# A helical minibinder for a Burkholderiales SH3b domain

The site on this SH3b domain-containing protein from Burkholderiales poses a mixed chemical problem. Its strands present nonpolar side chains, while the surrounding loops carry prolines and charges of both signs. A partner has to cover this surface and compensate the polar groups for any water it displaces.

Target sequence: MKSARLFLLSAALMCATAVAHAIEYKSIGPAPAVLYDAPSLKGRKVFIAPRGMPVEVVLTYGEWVKIRDAAGDLNWVESKMLVARRNVVVRAPGARVREAAADNAAVSFSADKGVLLELVEVAPAGWLKVRHRDGPSGFVKAGEVWGE

Starting minibinder, 93 residues: GEEAADEFFEQLEELQIEYESLEDIVEGQNARATFEDIKNAEKLLKKLLKKAKKLEKKAKKFKKYQKKAVKKLIKRLEKLLKKAKKKAKKEEE

Here is the predicted structure of the unmutated complex.
Amino acid sequence: MKSARLFLLSAALMCATAVAHAIEYKSIGPAPAVLYDAPSLKGRKVFIAPRGMPVEVVLTYGEWVKIRDAAGDLNWVESKMLVARRNVVVRAPGARVREAAADNAAVSFSADKGVLLELVEVAPAGWLKVRHRDGPSGFVKAGEVWGE
Amino acid sequence: GEEAADEFFEQLEELQIEYESLEDIVEGQNARATFEDIKNAEKLLKKLLKKAKKLEKKAKKFKKYQKKAVKKLIKRLEKLLKKAKKKAKKEEE
Repeated sequence: MKSARLFLLSAALMCATAVAHAIEYKSIGPAPAVLYDAPSLKGRKVFIAPRGMPVEVVLTYGEWVKIRDAAGDLNWVESKMLVARRNVVVRAPGARVREAAADNAAVSFSADKGVLLELVEVAPAGWLKVRHRDGPSGFVKAGEVWGE
Repeated sequence: GEEAADEFFEQLEELQIEYESLEDIVEGQNARATFEDIKNAEKLLKKLLKKAKKLEKKAKKFKKYQKKAVKKLIKRLEKLLKKAKKKAKKEEE
């Protein structure tokens, strides 16, 4: 059947393209981390990353990891300073964290730009379940945060 | 020089560590922070904010990275101090 062969080829192509786009996120661990402009302790120090700051892992080189932050800056950090725990950071002014994953749900709390939230769960339709370290949790739109 | 820039970030790192320990008390996962713990944290935050502002003055002789980094810490300090004052006032009542 010529139609079945074409269908199988299309499915294989879609699978191959999906594998190429995974993004890895980690967070700064329980202590703040120095960020460097090179993968060396002799590199220039450029920032002090607060604990829990979410980062995109771009490249690993020995004991060093090249990371991208919410501002889009690329810097190096020692791998020992990163943890697998997932956080997000609010990038929208006054992000609304809602009681349910719906636009009409009541607001549980609002979070200012720069607030760190633990990523509890990825929810359907572009919602994320998050928790503030002060205790409140809820659902925020993925576009209002960075780190997912 | 490079040595002065490294010392700036070493000082900033120390202030960030102190901030995070006080953040634990004020915003605590330990919901049982006492009135005395909150009052002490408020005092320490005022001192830490003064240190950060001194460091901000030093940042003027460096590139924008140092200035930006210390200003972010100052903003966090001011917000946490405000929260500590609110909690201390609530406990007095």

The binder meets the site mainly through its first and third helices. Each mutant of the binder is compared with the baseline, the best design up to that point. All structures and binding outcomes here are computed predictions, not assay results.

## Glu20Leu

Glu20, in the binder's first helix, rests against target Pro32 and Arg51, engaging the arginine through a salt bridge and hydrogen bonds involving both backbones. With leucine in its place, predicted affinity falls sharply.

The mutant has no reliable modelled pose. Leucine offers neither charge nor side-chain hydrogen bonds, which probably accounts for the loss.

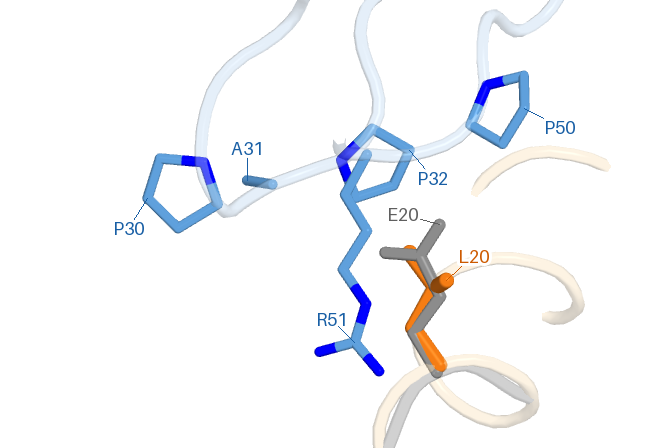
Glu20Leu overlaid on the baseline pose, with the old side chain gray, the new one orange, and target Pro32, Pro50 and Arg51 blue. Throughout, dashed lines are the polar contacts of just the one model drawn; the description keeps to bonds found in a majority of the models.

## Glu20Met

Methionine now replaces the same glutamate beside target Pro32 and Arg51. The resulting complex is predicted to be far weaker than the baseline.

Again, no dependable pose emerges. A flexible, unbranched chain apparently cannot stand in for the carboxylate either.

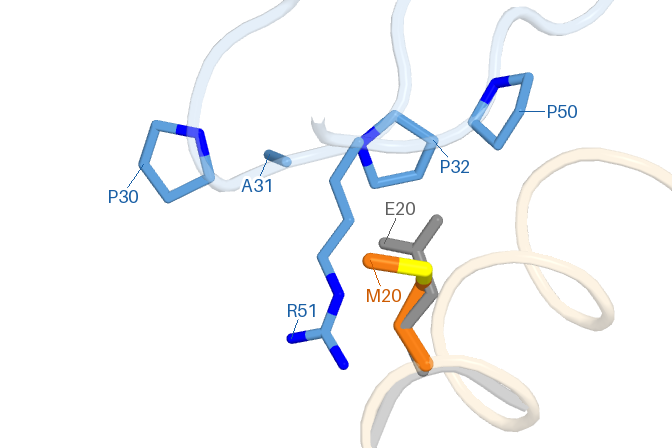
Glu20Met overlaid on the baseline pose, near target Pro32, Pro50 and Arg51.

## Phe9Tyr/Glu10Asn/Leu12Phe/Glu23Arg

In the first helix, Phe9 lies across target Lys45, Val46, Phe47 and Ile48, and Leu12 touches that same isoleucine. Binder Glu10 and Glu23 pair with target Lys45 and Arg51, respectively. The prediction for these four mutations is greatly reduced binding.

The mutant cannot be placed with confidence. The new arginine may repel target Arg51, and the larger aromatics may crowd the strand, but the effects cannot be separated.

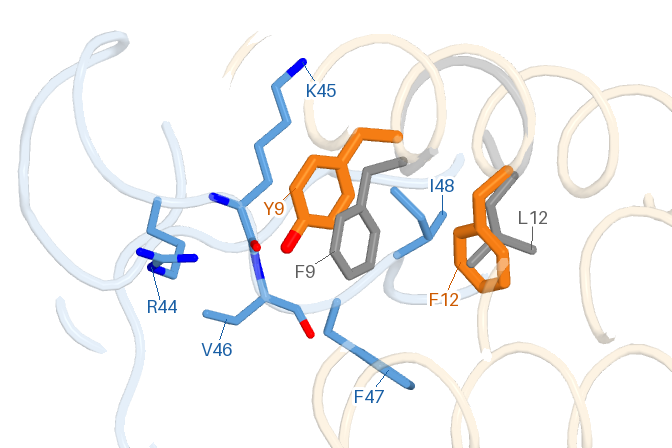
Phe9Tyr and Leu12Phe overlaid on the baseline pose, beside target Arg44 through Ile48.

## Phe9Gln

Glutamine alone replaces the ring that covers target Lys45 through Ile48. Put simply, the binder is expected to stick far less tightly.

Its position on the target is uncertain. A flexible amide is probably a poor substitute for a broad hydrophobic face.

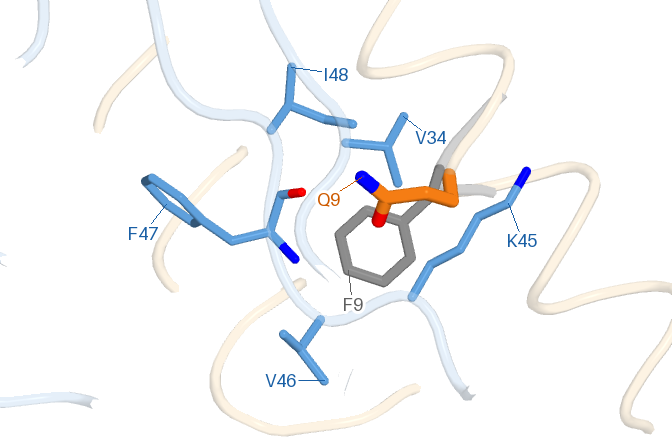
Phe9Gln overlaid on the baseline pose, with target Val34 and Lys45 through Ile48.

## Phe9Leu/Glu20Tyr/Glu27Leu/Arg32Leu

Binder Phe9 covers the strand around target Phe47, Glu20 holds target Arg51, and Glu27 sits near the like-charged target Asp134. Arg32, in a binder loop, has no lasting contact. Through these mutations, computed affinity drops steeply.

No clear binding geometry results. Any relief of repulsion at position 27 is presumably outweighed by changes at positions 9 and 20, both sensitive when mutated alone.

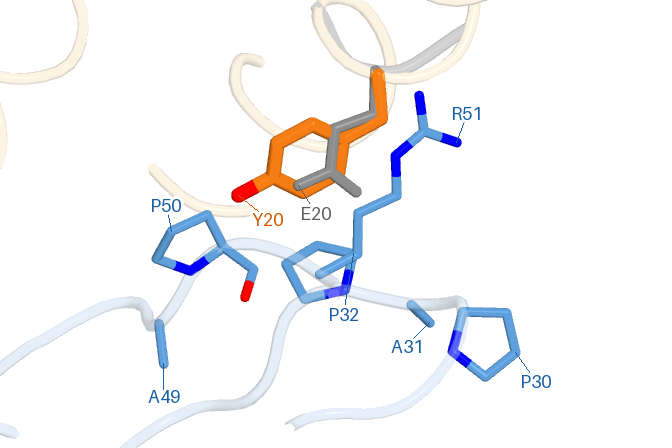
Glu20Tyr overlaid on the baseline pose, near target Pro32, Pro50 and Arg51.

## Phe9Ile

Isoleucine takes over from the ring spanning target Lys45 through Ile48. This complex is predicted to be less tight than the baseline.

Ile9 still reaches target Lys45 and Ile48 but misses Val46 and Phe47, and binder Leu12 loses target Ile48. The penalty is smaller than with glutamine, suggesting that hydrophobicity helps but that full coverage depends on the ring's shape.

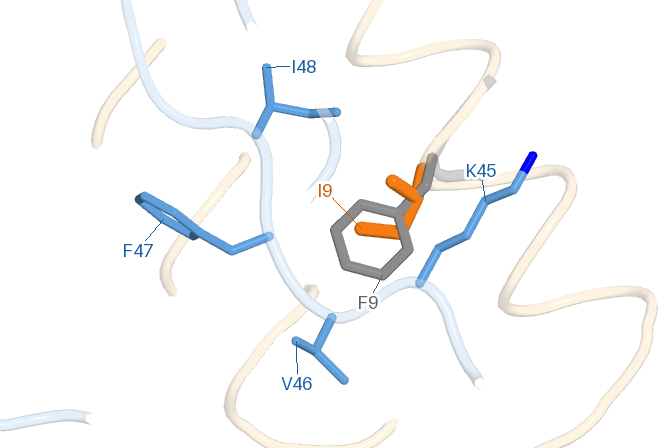
Phe9Ile beside target Lys45, Val46, Phe47 and Ile48.

## Phe9Met/Glu10Met/Ala69Leu/Lys83Ala

Binder Phe9 and the third-helix Ala69 both touch target Phe47, while Glu10 and Lys83 form salt bridges to target Lys45 and Asp134. Changing all four is predicted to weaken binding severely.

There is no trustworthy pose to inspect. Losing the ring and two ion pairs plausibly costs more than the new aliphatic chains return.

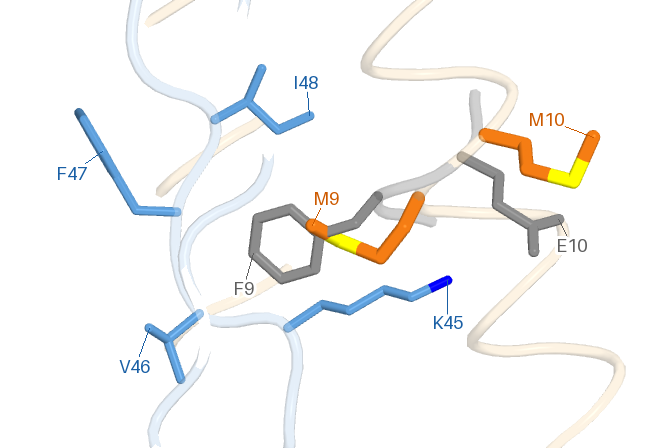
Phe9Met and Glu10Met with target Lys45 through Ile48.

## Ala69Gln

Ala69 offers only a methyl group to target Phe47, and glutamine extends it to a chain ending in an amide. In short, the binder is predicted to stick more tightly, and this mutant becomes the baseline.

Gln69 keeps that contact and hydrogen-bonds to the backbone of target Val46 and Ile48. The amide probably helps by satisfying polar groups on the strand that alanine cannot engage.

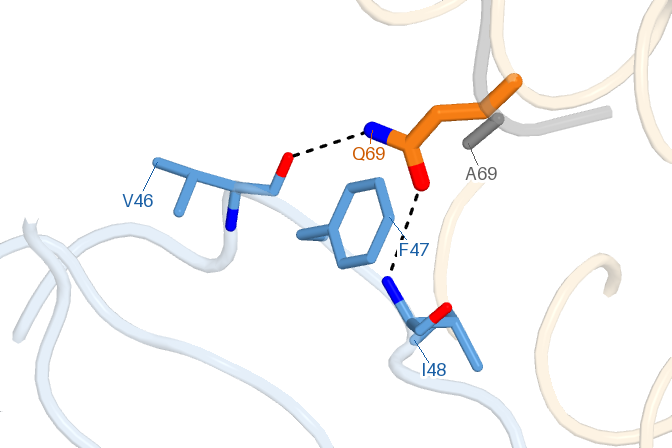
Ala69Gln beside target Val46, Phe47 and Ile48.

## Phe9Ala/Glu20Gln/Tyr65Trp/Lys83Met

In the new baseline, binder Phe9 and Tyr65 both touch target Val46, Glu20 hydrogen-bonds to target Arg51, and Lys83 pairs with target Asp134. With these four replaced, modelled affinity falls a long way.

The pose is unresolved. Removing the ring and neutralizing position 20 are likely contributors, though neither is isolated here.

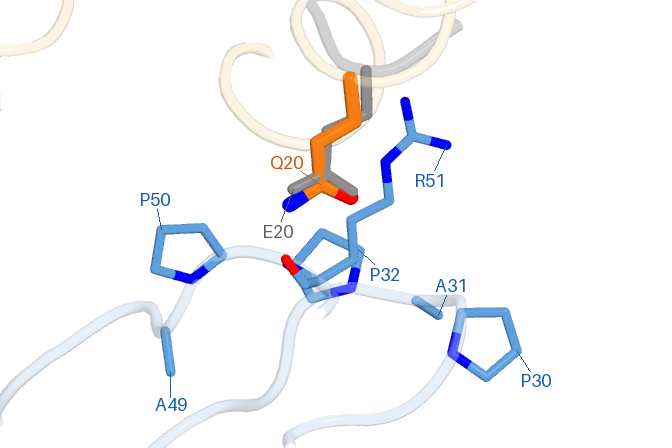
Glu20Gln overlaid on the baseline pose, near target Pro32, Pro50 and Arg51.

## Gln16Phe/Glu23Asp/Asp24Tyr/Glu27Tyr

Binder Gln16 nestles against target Pro32, Ile48 and Pro50. Farther along the helix, Glu23 pairs with target Arg51, Asp24 bridges target Arg51 and Arg133, and Glu27 abuts target Asp134. The mutant complex is computed to be much weaker than the baseline.

No convincing arrangement is found. Three new rings may be too bulky, and losing Asp24 removes a partner for both arginines.

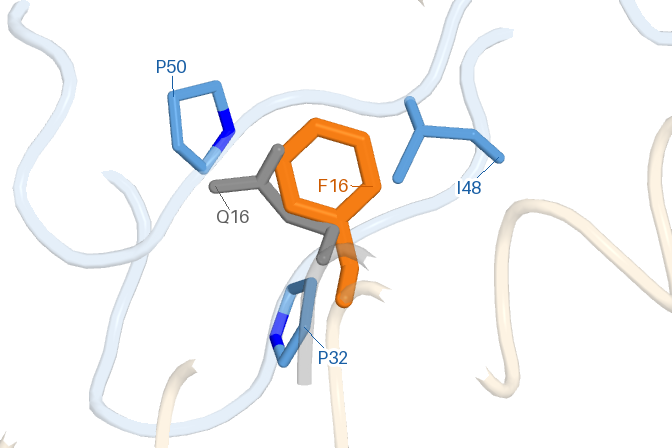
Gln16Phe with target Pro32, Ile48 and Pro50.

## Asp6Glu/Leu12Ile/Glu23Asp/Lys83Met

Binder Asp6 grazes target Lys45, Leu12 meets target Ile48, and Glu23 and Lys83 pair with target Arg51 and Asp134. The prediction for this combination is a large loss of binding.

Glu6 gains a salt bridge to target Lys45, Ile12 keeps its contact, and Asp23 bridges target Arg51 and Arg133. Met83, however, has no steady partner, and binder Gln69 loses its hydrogen bond to target Val46. Those losses may matter, but the contacts do not explain so large a decline.

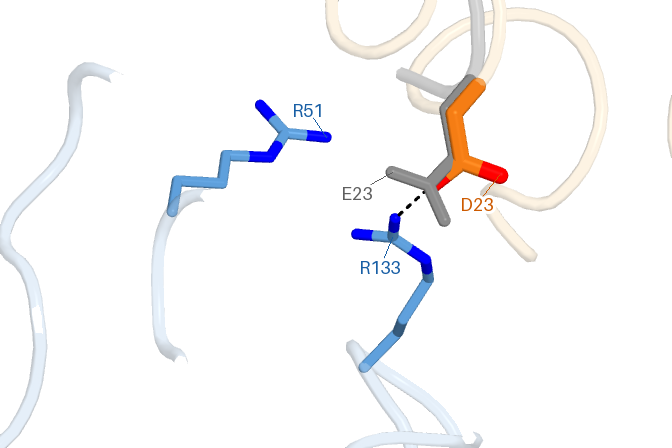
Glu23Asp with target Arg51 and Arg133.

## Glu2Gly/Phe9Leu/Glu20Asp/Glu23Ile

Binder Glu2 brushes target Arg44, Phe9 covers the strand, and Glu20 and Glu23 both engage target Arg51. Put plainly, this mutant is expected to hold on far less tightly.

Its placement is doubtful. Aspartate retains the charge at position 20 but may lack the reach, while the missing ring and ion pair offer other explanations.

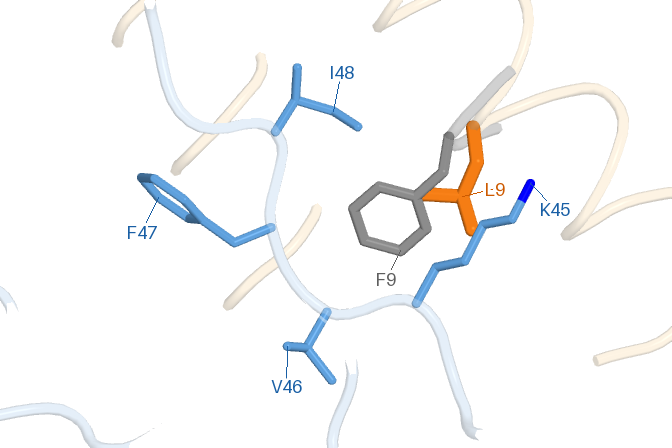
Phe9Leu overlaid on the baseline pose, beside target Lys45 through Ile48.

## Asp6Asn/Glu10Asp/Glu13Leu/Tyr65Lys

In this baseline, binder Asp6 and Glu10 only skim target Lys45. Glu13 lies on target Val34 and Ile48, and Tyr65 on target Val46. Through these four mutations predicted affinity rises, and all join Gln69 in the baseline.

Asn6 hydrogen-bonds to the backbone of target Lys45, whose side chain pairs with Asp10. Leu13 covers target Pro32, Val34 and Ile48, and Lys65 forms a salt bridge to target Asp73. Leucine plausibly suits that nonpolar patch better than a carboxylate, but no single mutation can claim the gain.

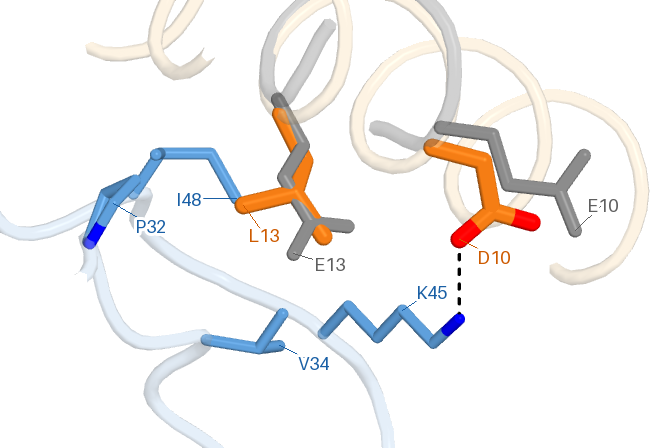
Glu13Leu and Glu10Asp with target Pro32, Val34, Lys45 and Ile48.

## Asn6Asp/Gln16Met/Lys65Tyr/Gln69Ala

Binder Asn6 and Gln69 bond to the target backbone at Lys45 and Ile48, Lys65 pairs with target Asp73, and Gln16 touches target Pro32 and Ile48. With three reversions and a new methionine, the complex is predicted to be far less tight than the baseline.

Met16 adds contact with target Pro50, and Tyr65 leans on target Arg44 and Val46, but both hydrogen bonds and the salt bridge disappear. The extra packing apparently cannot replace them, consistent with the earlier effect of Ala69Gln alone.

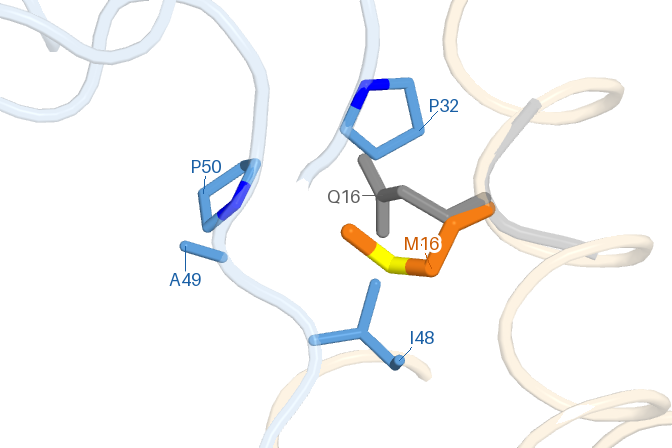
Gln16Met with target Pro32, Ile48, Ala49 and Pro50.

## Asp10His/Leu13Val/Glu27Met/Lys65Leu

Binder Asp10 and Lys65 pair with target Lys45 and Asp73, Leu13 spans target Pro32, Val34 and Ile48, and Glu27 remains near target Asp134. The prediction here is much weaker binding.

His10 and Met27 make no lasting contacts, Val13 reaches only target Ile48, and Leu65 touches target Val46. Two lost salt bridges and reduced nonpolar coverage probably outweigh any relief of repulsion.

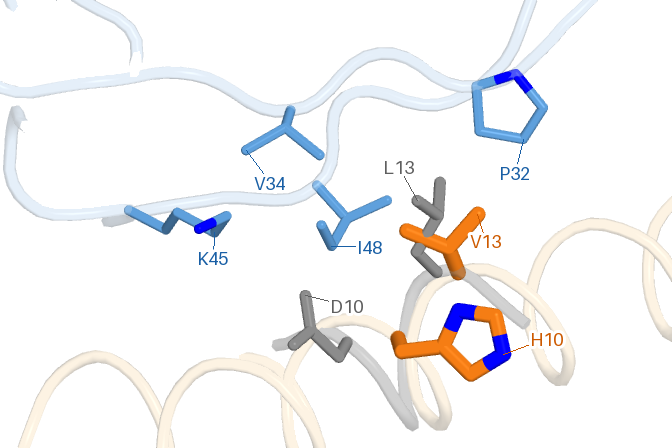
Leu13Val and Asp10His with target Pro32, Val34, Lys45 and Ile48.

## The resulting design

The best design is Asp6Asn/Glu10Asp/Glu13Leu/Tyr65Lys/Ala69Gln. It has a confidently modelled interface and is predicted to bind far better than the starting minibinder.

Final sequence: GEEAANEFFDQLLELQIEYESLEDIVEGQNARATFEDIKNAEKLLKKLLKKAKKLEKKAKKFKKKQKKQVKKLIKRLEKLLKKAKKKAKKEEE

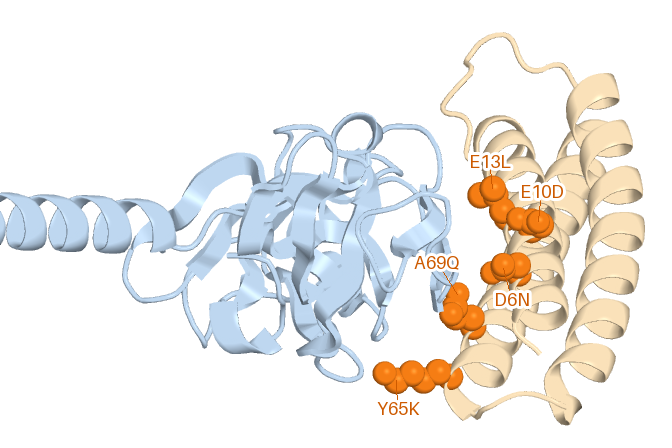
The final complex, with the target pale blue, the binder pale orange, and side chains that differ from the start as orange spheres.

## What this target wants from a binder

The predictions favor phenylalanine at binder position 9, across target Lys45 through Ile48, and glutamate at 20, against target Arg51. They also favor glutamine at 69, where an amide reaches the strand backbone. Single mutations support all three choices.

Evidence for the rest comes from combined mutations. The favored pattern places leucines at 12 and 13 and glutamine at 16 around target Ile48, with asparagine at 6 and aspartate at 10 engaging target Lys45. Acids at 23 and 24 face the target's arginines, and lysines at 65 and 83 meet target Asp73 and Asp134.

The predictions argue against aliphatic or polar replacements for the binder's Phe9, nonpolar replacements for its Glu20, and sets of mutations that trade salt bridges or backbone hydrogen bonds for hydrophobic bulk.